# Side-chain preferences of a minibinder for a MarR family regulator

A surface that mixes exposed hydrocarbon with charges of both signs poses a chemical problem: a binder must cover the nonpolar patches while compensating any polar groups it strips of water. The site considered here, formed by helices and loops of a DNA-binding MarR family transcriptional regulator from Actinomycetes, is such a surface.

Target sequence: MSEPPPEPPATGAGGTPDPLAVAMRELLTLTALARTVMARRLGMSVHDLEAVEHVMLSPEPVGPADLSRLLGVSTAAATQSVHRLQAAGHMEREPHPVDGRRKVLRVTSSGADHVVAELRPLLRLTAAAADGLDERDRRAVARYLGGINDAYRTFLGDGPAEPPT

Starting 73-residue minibinder: MKEKIKEFKKEVKKEIERQKKKGSEAPETVYNLMIVLARFPRENLFSKKQQAELRKVFLKLVKEFLEQWKKEN

Modelled complex:
Amino acid sequence: MSEPPPEPPATGAGGTPDPLAVAMRELLTLTALARTVMARRLGMSVHDLEAVEHVMLSPEPVGPADLSRLLGVSTAAATQSVHRLQAAGHMEREPHPVDGRRKVLRVTSSGADHVVAELRPLLRLTAAAADGLDERDRRAVARYLGGINDAYRTFLGDGPAEPPT
Amino acid sequence: MKEKIKEFKKEVKKEIERQKKKGSEAPETVYNLMIVLARFPRENLFSKKQQAELRKVFLKLVKEFLEQWKKEN
Repeated sequence: MSEPPPEPPATGAGGTPDPLAVAMRELLTLTALARTVMARRLGMSVHDLEAVEHVMLSPEPVGPADLSRLLGVSTAAATQSVHRLQAAGHMEREPHPVDGRRKVLRVTSSGADHVVAELRPLLRLTAAAADGLDERDRRAVARYLGGINDAYRTFLGDGPAEPPT
Repeated sequence: MKEKIKEFKKEVKKEIERQKKKGSEAPETVYNLMIVLARFPRENLFSKKQQAELRKVFLKLVKEFLEQWKKEN
């Protein structure tokens, strides 16, 4: 018999659920709920908040076409999001540094401060969750989260076909 | 790249001082440093390899910041 394939995630098998996978699934669910609450408090749609997050935290230039792809919405919807965010003073358009015919987006200082202020209580609460961890446990958690991040990067690089637009 | 890393360290230190003047606690400061980590390679058009190198530098700077924060608080 050939060597068995790598085991599937424990949560998909008929055996005992993996507590780490269960906790991870719950975190993702709570993260989505938190985004909805934050968007409401910021006076933004969830898509507008996601647009701000993509532009603010991307290490690569992001233009309106990129937002359409990243949000999974039409180009018109992405353009409307940019217009709303510009009108609110949270976002600006700039010429692309290589191709001046293209536009890229930038979150303003006030836009970033606006979002961070609403996120501040959550940042405080999540930081407190780490307070009881010794150095060994912190390294183990970091190793696990690093592995999860790598798994997501792999999935996104080798992911399914682009959704239809 | 060596000169860009030096500029990045200056930007990180500058943001730490900005947050200190605002009275920000460590978690908010680190979040704002992540914004700097995104902005700097974006503005300088870093390759994915250069981004990964910068992230290693960043994690070291965050560790140093957190150690200093603990001493002061």

Every structure and binding outcome described here is computed rather than measured. Each variant makes one substitution in the binder and is compared with the best design so far.

## 1. Lysine 48 to arginine

Binder Lys48, in helix 3, forms a salt bridge with target Glu60. Our model estimates that arginine greatly diminishes binding. The bridge disappears, as do several contacts with target Pro59 and Pro61, suggesting that the bulkier cation fits poorly beside this loop.

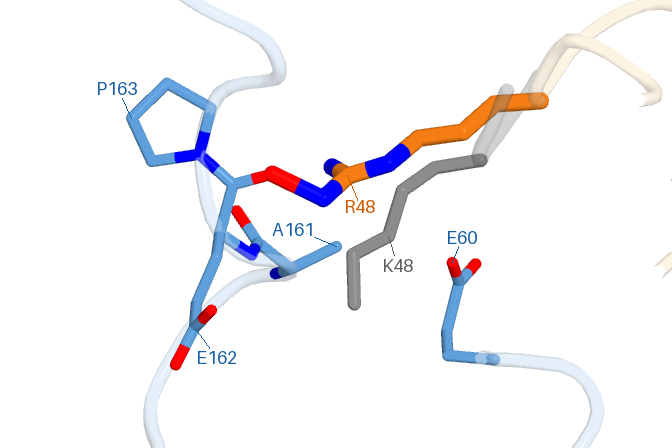
Lysine 48 (gray) to arginine (orange), with target residues, including Glu60 and Pro163, in blue. Here and below, any dashes link polar atoms that lie close in one sampled model; the text follows the consensus of the predictions, so the two can differ.

## 2. Glutamate 28 to leucine

In helix 2, Glu28 rests against target Val116 and Arg120, pairing with the latter's charge. Leucine leaves the predicted hold looser. It still touches Arg120, but hydrocarbon contact apparently cannot replace the salt bridge.

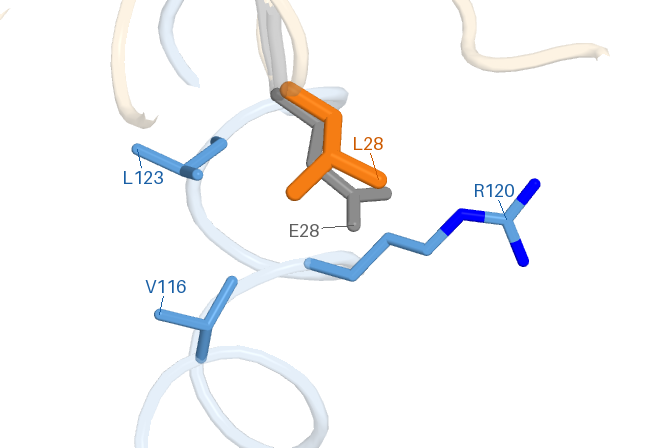
Glutamate 28 to leucine, with target Val116, Arg120 and Leu123.

## 3. Lysine 22 to arginine

Lys22, in helix 1, pairs with target Asp113. The variant is expected to associate about as readily. Arginine preserves the bridge, and new contacts from binder Glu25, Pro27 and Glu28 to target Arg124 bring no evident net benefit.

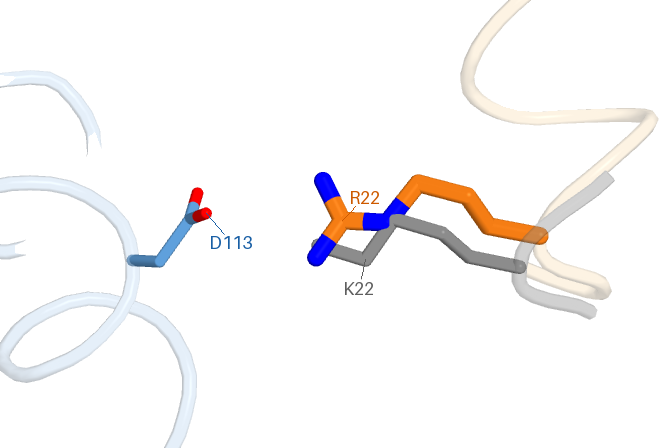
Lysine 22 to arginine, with target Asp113.

## 4. Glutamate 28 to tryptophan

Tryptophan replaces the acid lying against target Val116 and Arg120. Our model estimates sharply diminished binding. No reliable bound arrangement emerges, perhaps because the substitution both removes a charge and crowds the target helix.

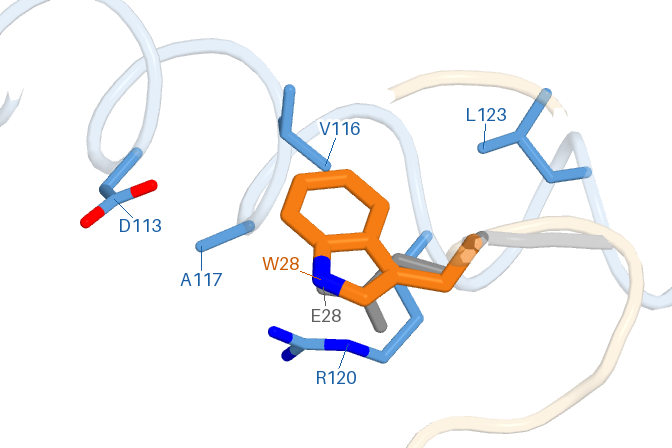
Glutamate 28 to tryptophan, superimposed on the earlier pose, with target Val116 and Arg120.

## 5. Arginine 42 to glutamate

Arg42, in helix 2, hydrogen-bonds to the target backbone at Val55, Ser58 and Pro59, and lies along Pro59, Glu60 and Pro61. Glutamate leaves the computed hold far looser. The binder's placement becomes uncertain, plausibly because a carboxylate cannot donate hydrogen bonds to backbone carbonyls and would repel Glu60.

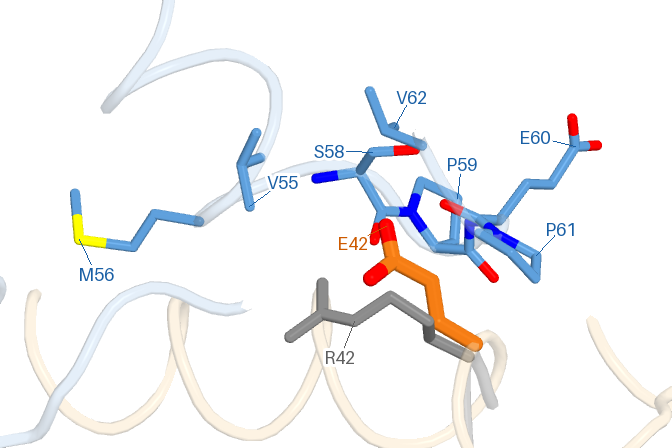
Arginine 42 to glutamate, superimposed on the earlier pose, with target Val55 through Val62.

## 6. Asparagine 32 to tyrosine

Asn32, in helix 2, only grazes target Val116. The variant is predicted to associate more readily and becomes the best design so far.

Tyrosine lies against Val116 and hydrogen-bonds to target Asp113, a combination suited to a ring with a hydroxyl tip. Binder Glu25, Pro27 and Glu28 also gain contacts with target Arg124, while Glu28 leaves Val116. The same shifts brought no advantage in variant 3, so the tyrosine's own contacts are the likelier explanation.

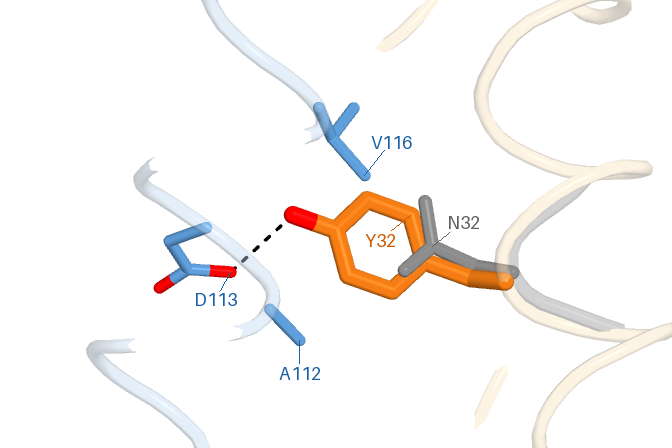
Asparagine 32 to tyrosine, with target Ala112, Asp113 and Val116.

## 7. Leucine 45 to methionine

Leu45, in a binder loop, touches target Pro61. Our model estimates that methionine barely changes binding. The flexible chain additionally reaches target His96, Pro97 and Val98, but broader contact is not necessarily more favorable, and leucine stays.

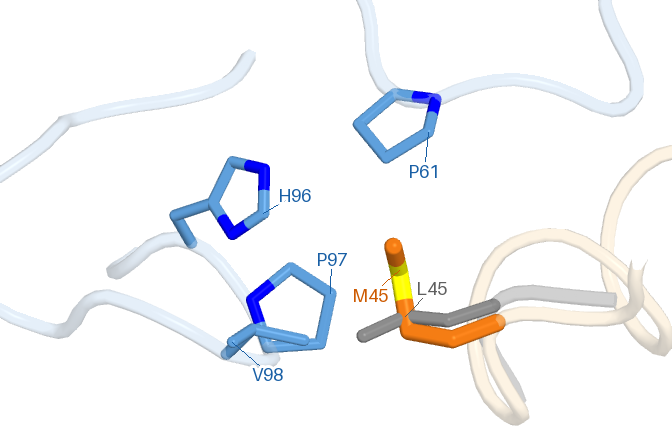
Leucine 45 to methionine, with target Pro61, His96, Pro97 and Val98.

## 8. Glutamine 51 to asparagine

Gln51, in helix 3, rests on target Pro59. Asparagine leaves the modelled hold looser. One methylene shorter, it makes no consistent contact; binder Pro41 also loses Pro59, and Arg42 its bond to target Val55. Reach therefore seems important for seating this region.

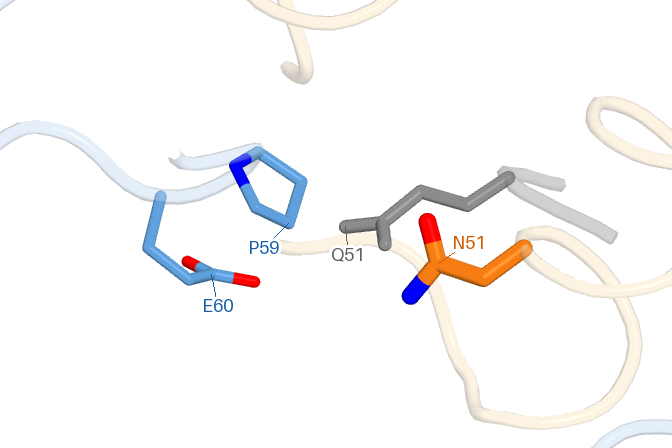
Glutamine 51 to asparagine, with target Pro59 and Glu60.

## 9. Tyrosine 32 to histidine

Tyr32 links target Asp113 and Val116. The histidine variant is expected to associate less readily. Both contacts survive and target Ala112 is added, but the contacts with target Arg124 are lost. The smaller ring may seat helix 2 differently.

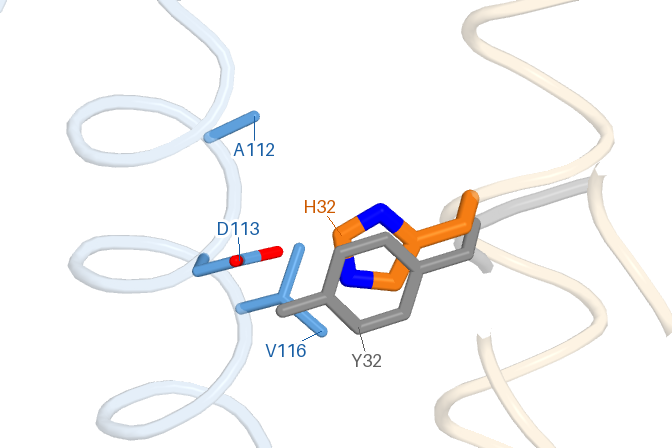
Tyrosine 32 to histidine, with target Ala112, Asp113 and Val116.

## 10. Arginine 55 to tyrosine

Arg55, in helix 3, has no consistent target partner in the best design so far. Our model estimates essentially unchanged binding with tyrosine. The ring finds no partner either, suggesting a peripheral position.

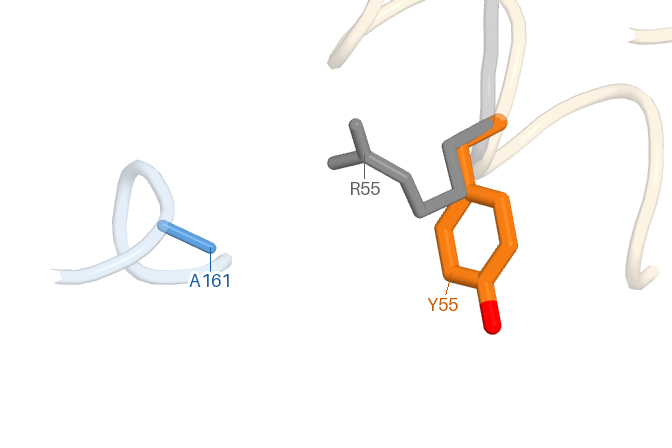
Arginine 55 to tyrosine, with target Ala161.

## 11. Lysine 22 to glutamine

A neutral amide replaces the lysine paired with target Asp113. The predicted hold remains about as it was. Glutamine makes no lasting contact, so the bridge appears dispensable, at least with binder Tyr32 present. Exposed ion pairs often gain little over hydration.

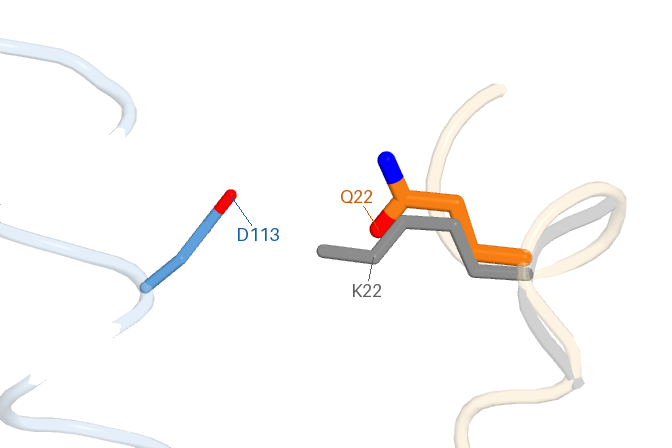
Lysine 22 to glutamine, with target Asp113.

## 12. Tyrosine 32 to lysine

A cation replaces the ring spanning target Asp113 and Val116. The variant is predicted to associate less readily. Lysine forms a salt bridge with Asp113 and touches Val116, but a flexible chain probably covers the valine less effectively. Binder Arg55 also approaches the like-charged target Arg153.

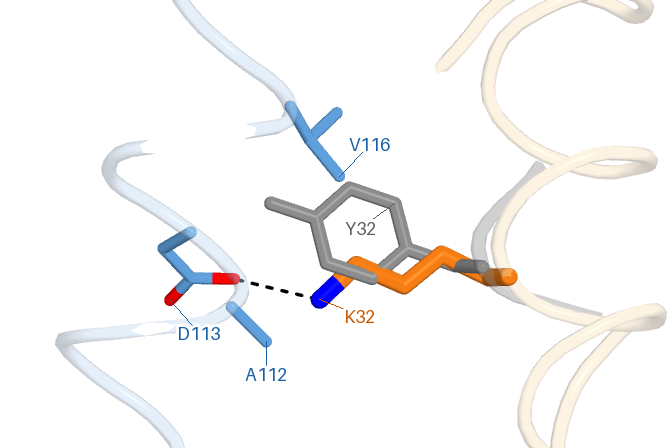
Tyrosine 32 to lysine, with target Ala112, Asp113 and Val116.

## 13. Glutamate 28 to arginine

Glu28 now pairs with both Arg120 and Arg124 of the target. Our model estimates that reversing its charge severely diminishes binding. The new arginine touches target Val116 but sits close to Arg120, likely exchanging attraction for repulsion.

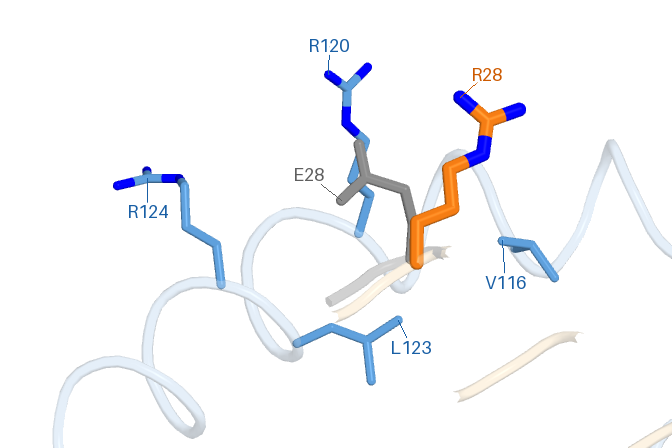
Glutamate 28 to arginine, with target Val116, Arg120 and Arg124.

## 14. Glutamate 25 to histidine

Glu25, in a binder loop, lies against target Arg124 and pairs with its charge. Histidine leaves the computed hold much as it was. Contact persists without the salt bridge, which may be redundant while binder Glu28 serves the same arginine.

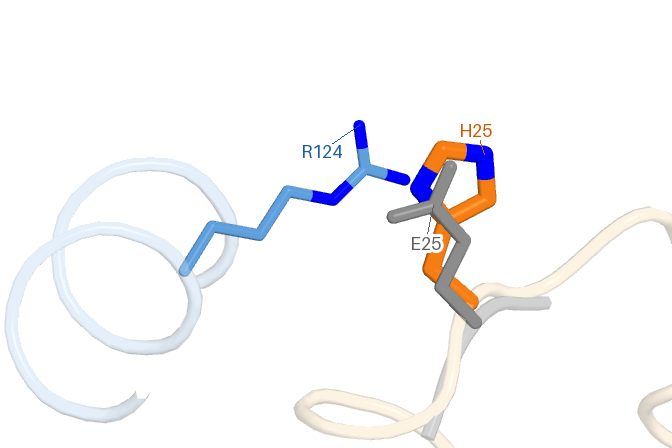
Glutamate 25 to histidine, with target Arg124.

## 15. Alanine 52 to phenylalanine

Ala52, in helix 3, touches Glu162 in the target's C-terminal tail. The variant is expected to associate about as readily. Phenylalanine also reaches target Ala161 and Pro163, but this probably mobile tail may offer little stable support.

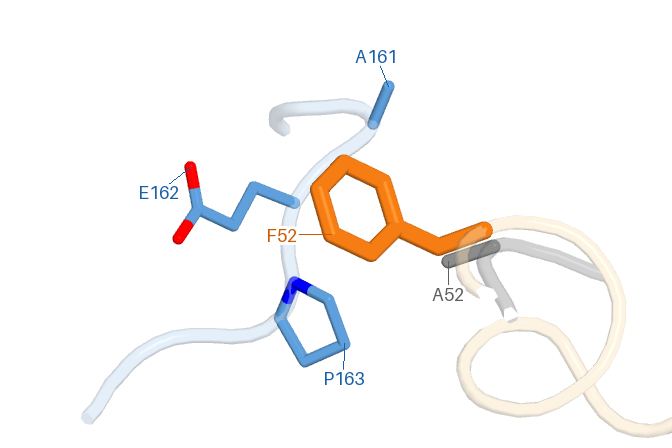
Alanine 52 to phenylalanine, with target Ala161, Glu162 and Pro163.

## 16. Leucine 59 to valine

Binder Leu59, in helix 3, makes no persistent target contact. Our model estimates that valine has no appreciable effect on binding. It too stays clear of the target, consistent with a position outside the interface.

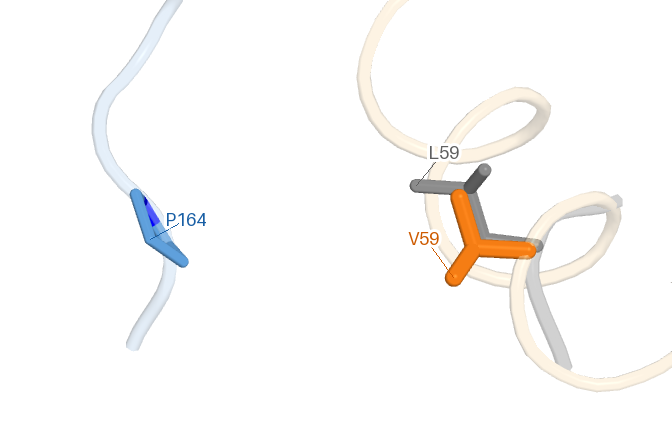
Leucine 59 to valine, with target Pro164.

## 17. Tyrosine 32 to glutamate

An acid replaces the tyrosine that meets target Asp113 and Val116. Glutamate leaves the predicted hold looser. Both the hydrogen bond and the nonpolar contact vanish, and the carboxylate probably repels nearby Asp113.

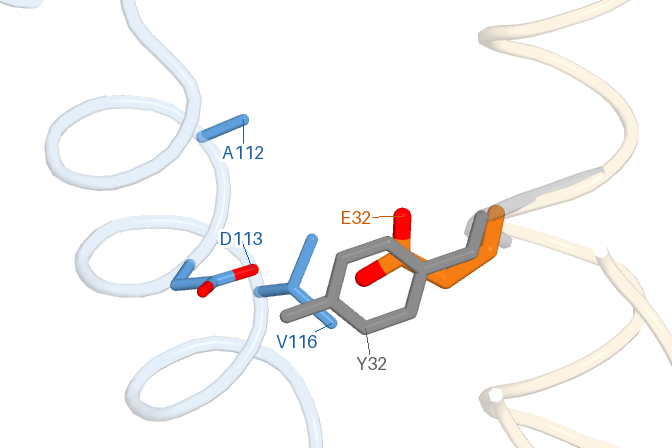
Tyrosine 32 to glutamate, with target Ala112, Asp113 and Val116.

## 18. Proline 41 to methionine

Pro41, in helix 2, rests against target Pro59. The variant is predicted to associate more readily and is carried forward.

Methionine keeps that contact, while binder Arg42 gains a hydrogen bond to the backbone of target Met56 and binder Ala38 leaves target Ser58. Replacing the rigid proline may relax the helix and position Arg42 better, although the contacts do not establish this.

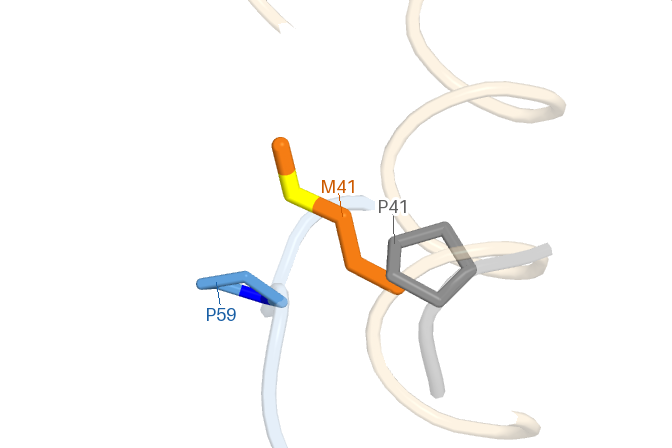
Proline 41 to methionine, with target Pro59.

## What the target wants from a binder

The best design overall combines asparagine 32 to tyrosine with proline 41 to methionine. It is predicted to bind far better than the starting design, with a confidently modelled interface.

Final sequence: MKEKIKEFKKEVKKEIERQKKKGSEAPETVYYLMIVLARFMRENLFSKKQQAELRKVFLKLVKEFLEQWKKEN

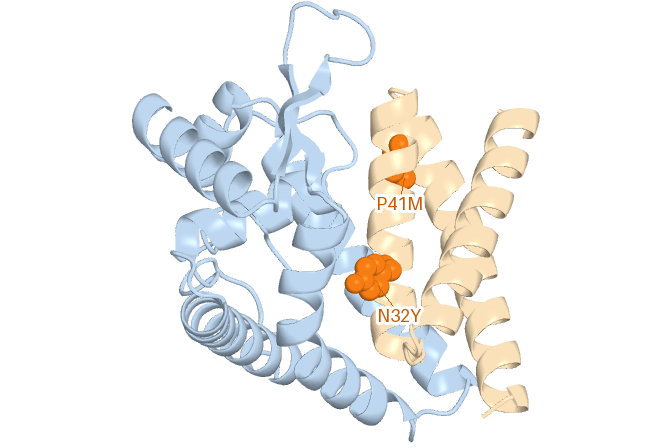
The final complex, with the target pale blue, the binder pale orange and the substituted side chains as orange spheres.

Along the target helix bearing Asp113 to Arg124, the predictions favor an acid at binder position 28, facing Arg120 and Arg124, and tyrosine at 32, covering Val116 while bonding to Asp113. Binder Pro27, Tyr31, Ile35 and Ala38 supply nonpolar contact with target residues including Met56, Leu57, Leu119 and Leu123, although no variant tests them.

Around the target's Pro59 loop, the predictions favor methionine over proline at binder position 41, arginine at 42 for backbone hydrogen bonds, lysine at 48 for Glu60, and the reach of glutamine at 51. Binder positions 22, 25, 45, 52, 55 and 59 tolerate the substitutions tried, without gain.

The predictions argue against reversing the charge at 28 or 42, placing hydrophobic residues at 28, exchanging Tyr32 for histidine or a charged residue, enlarging Lys48 to arginine, and shortening Gln51.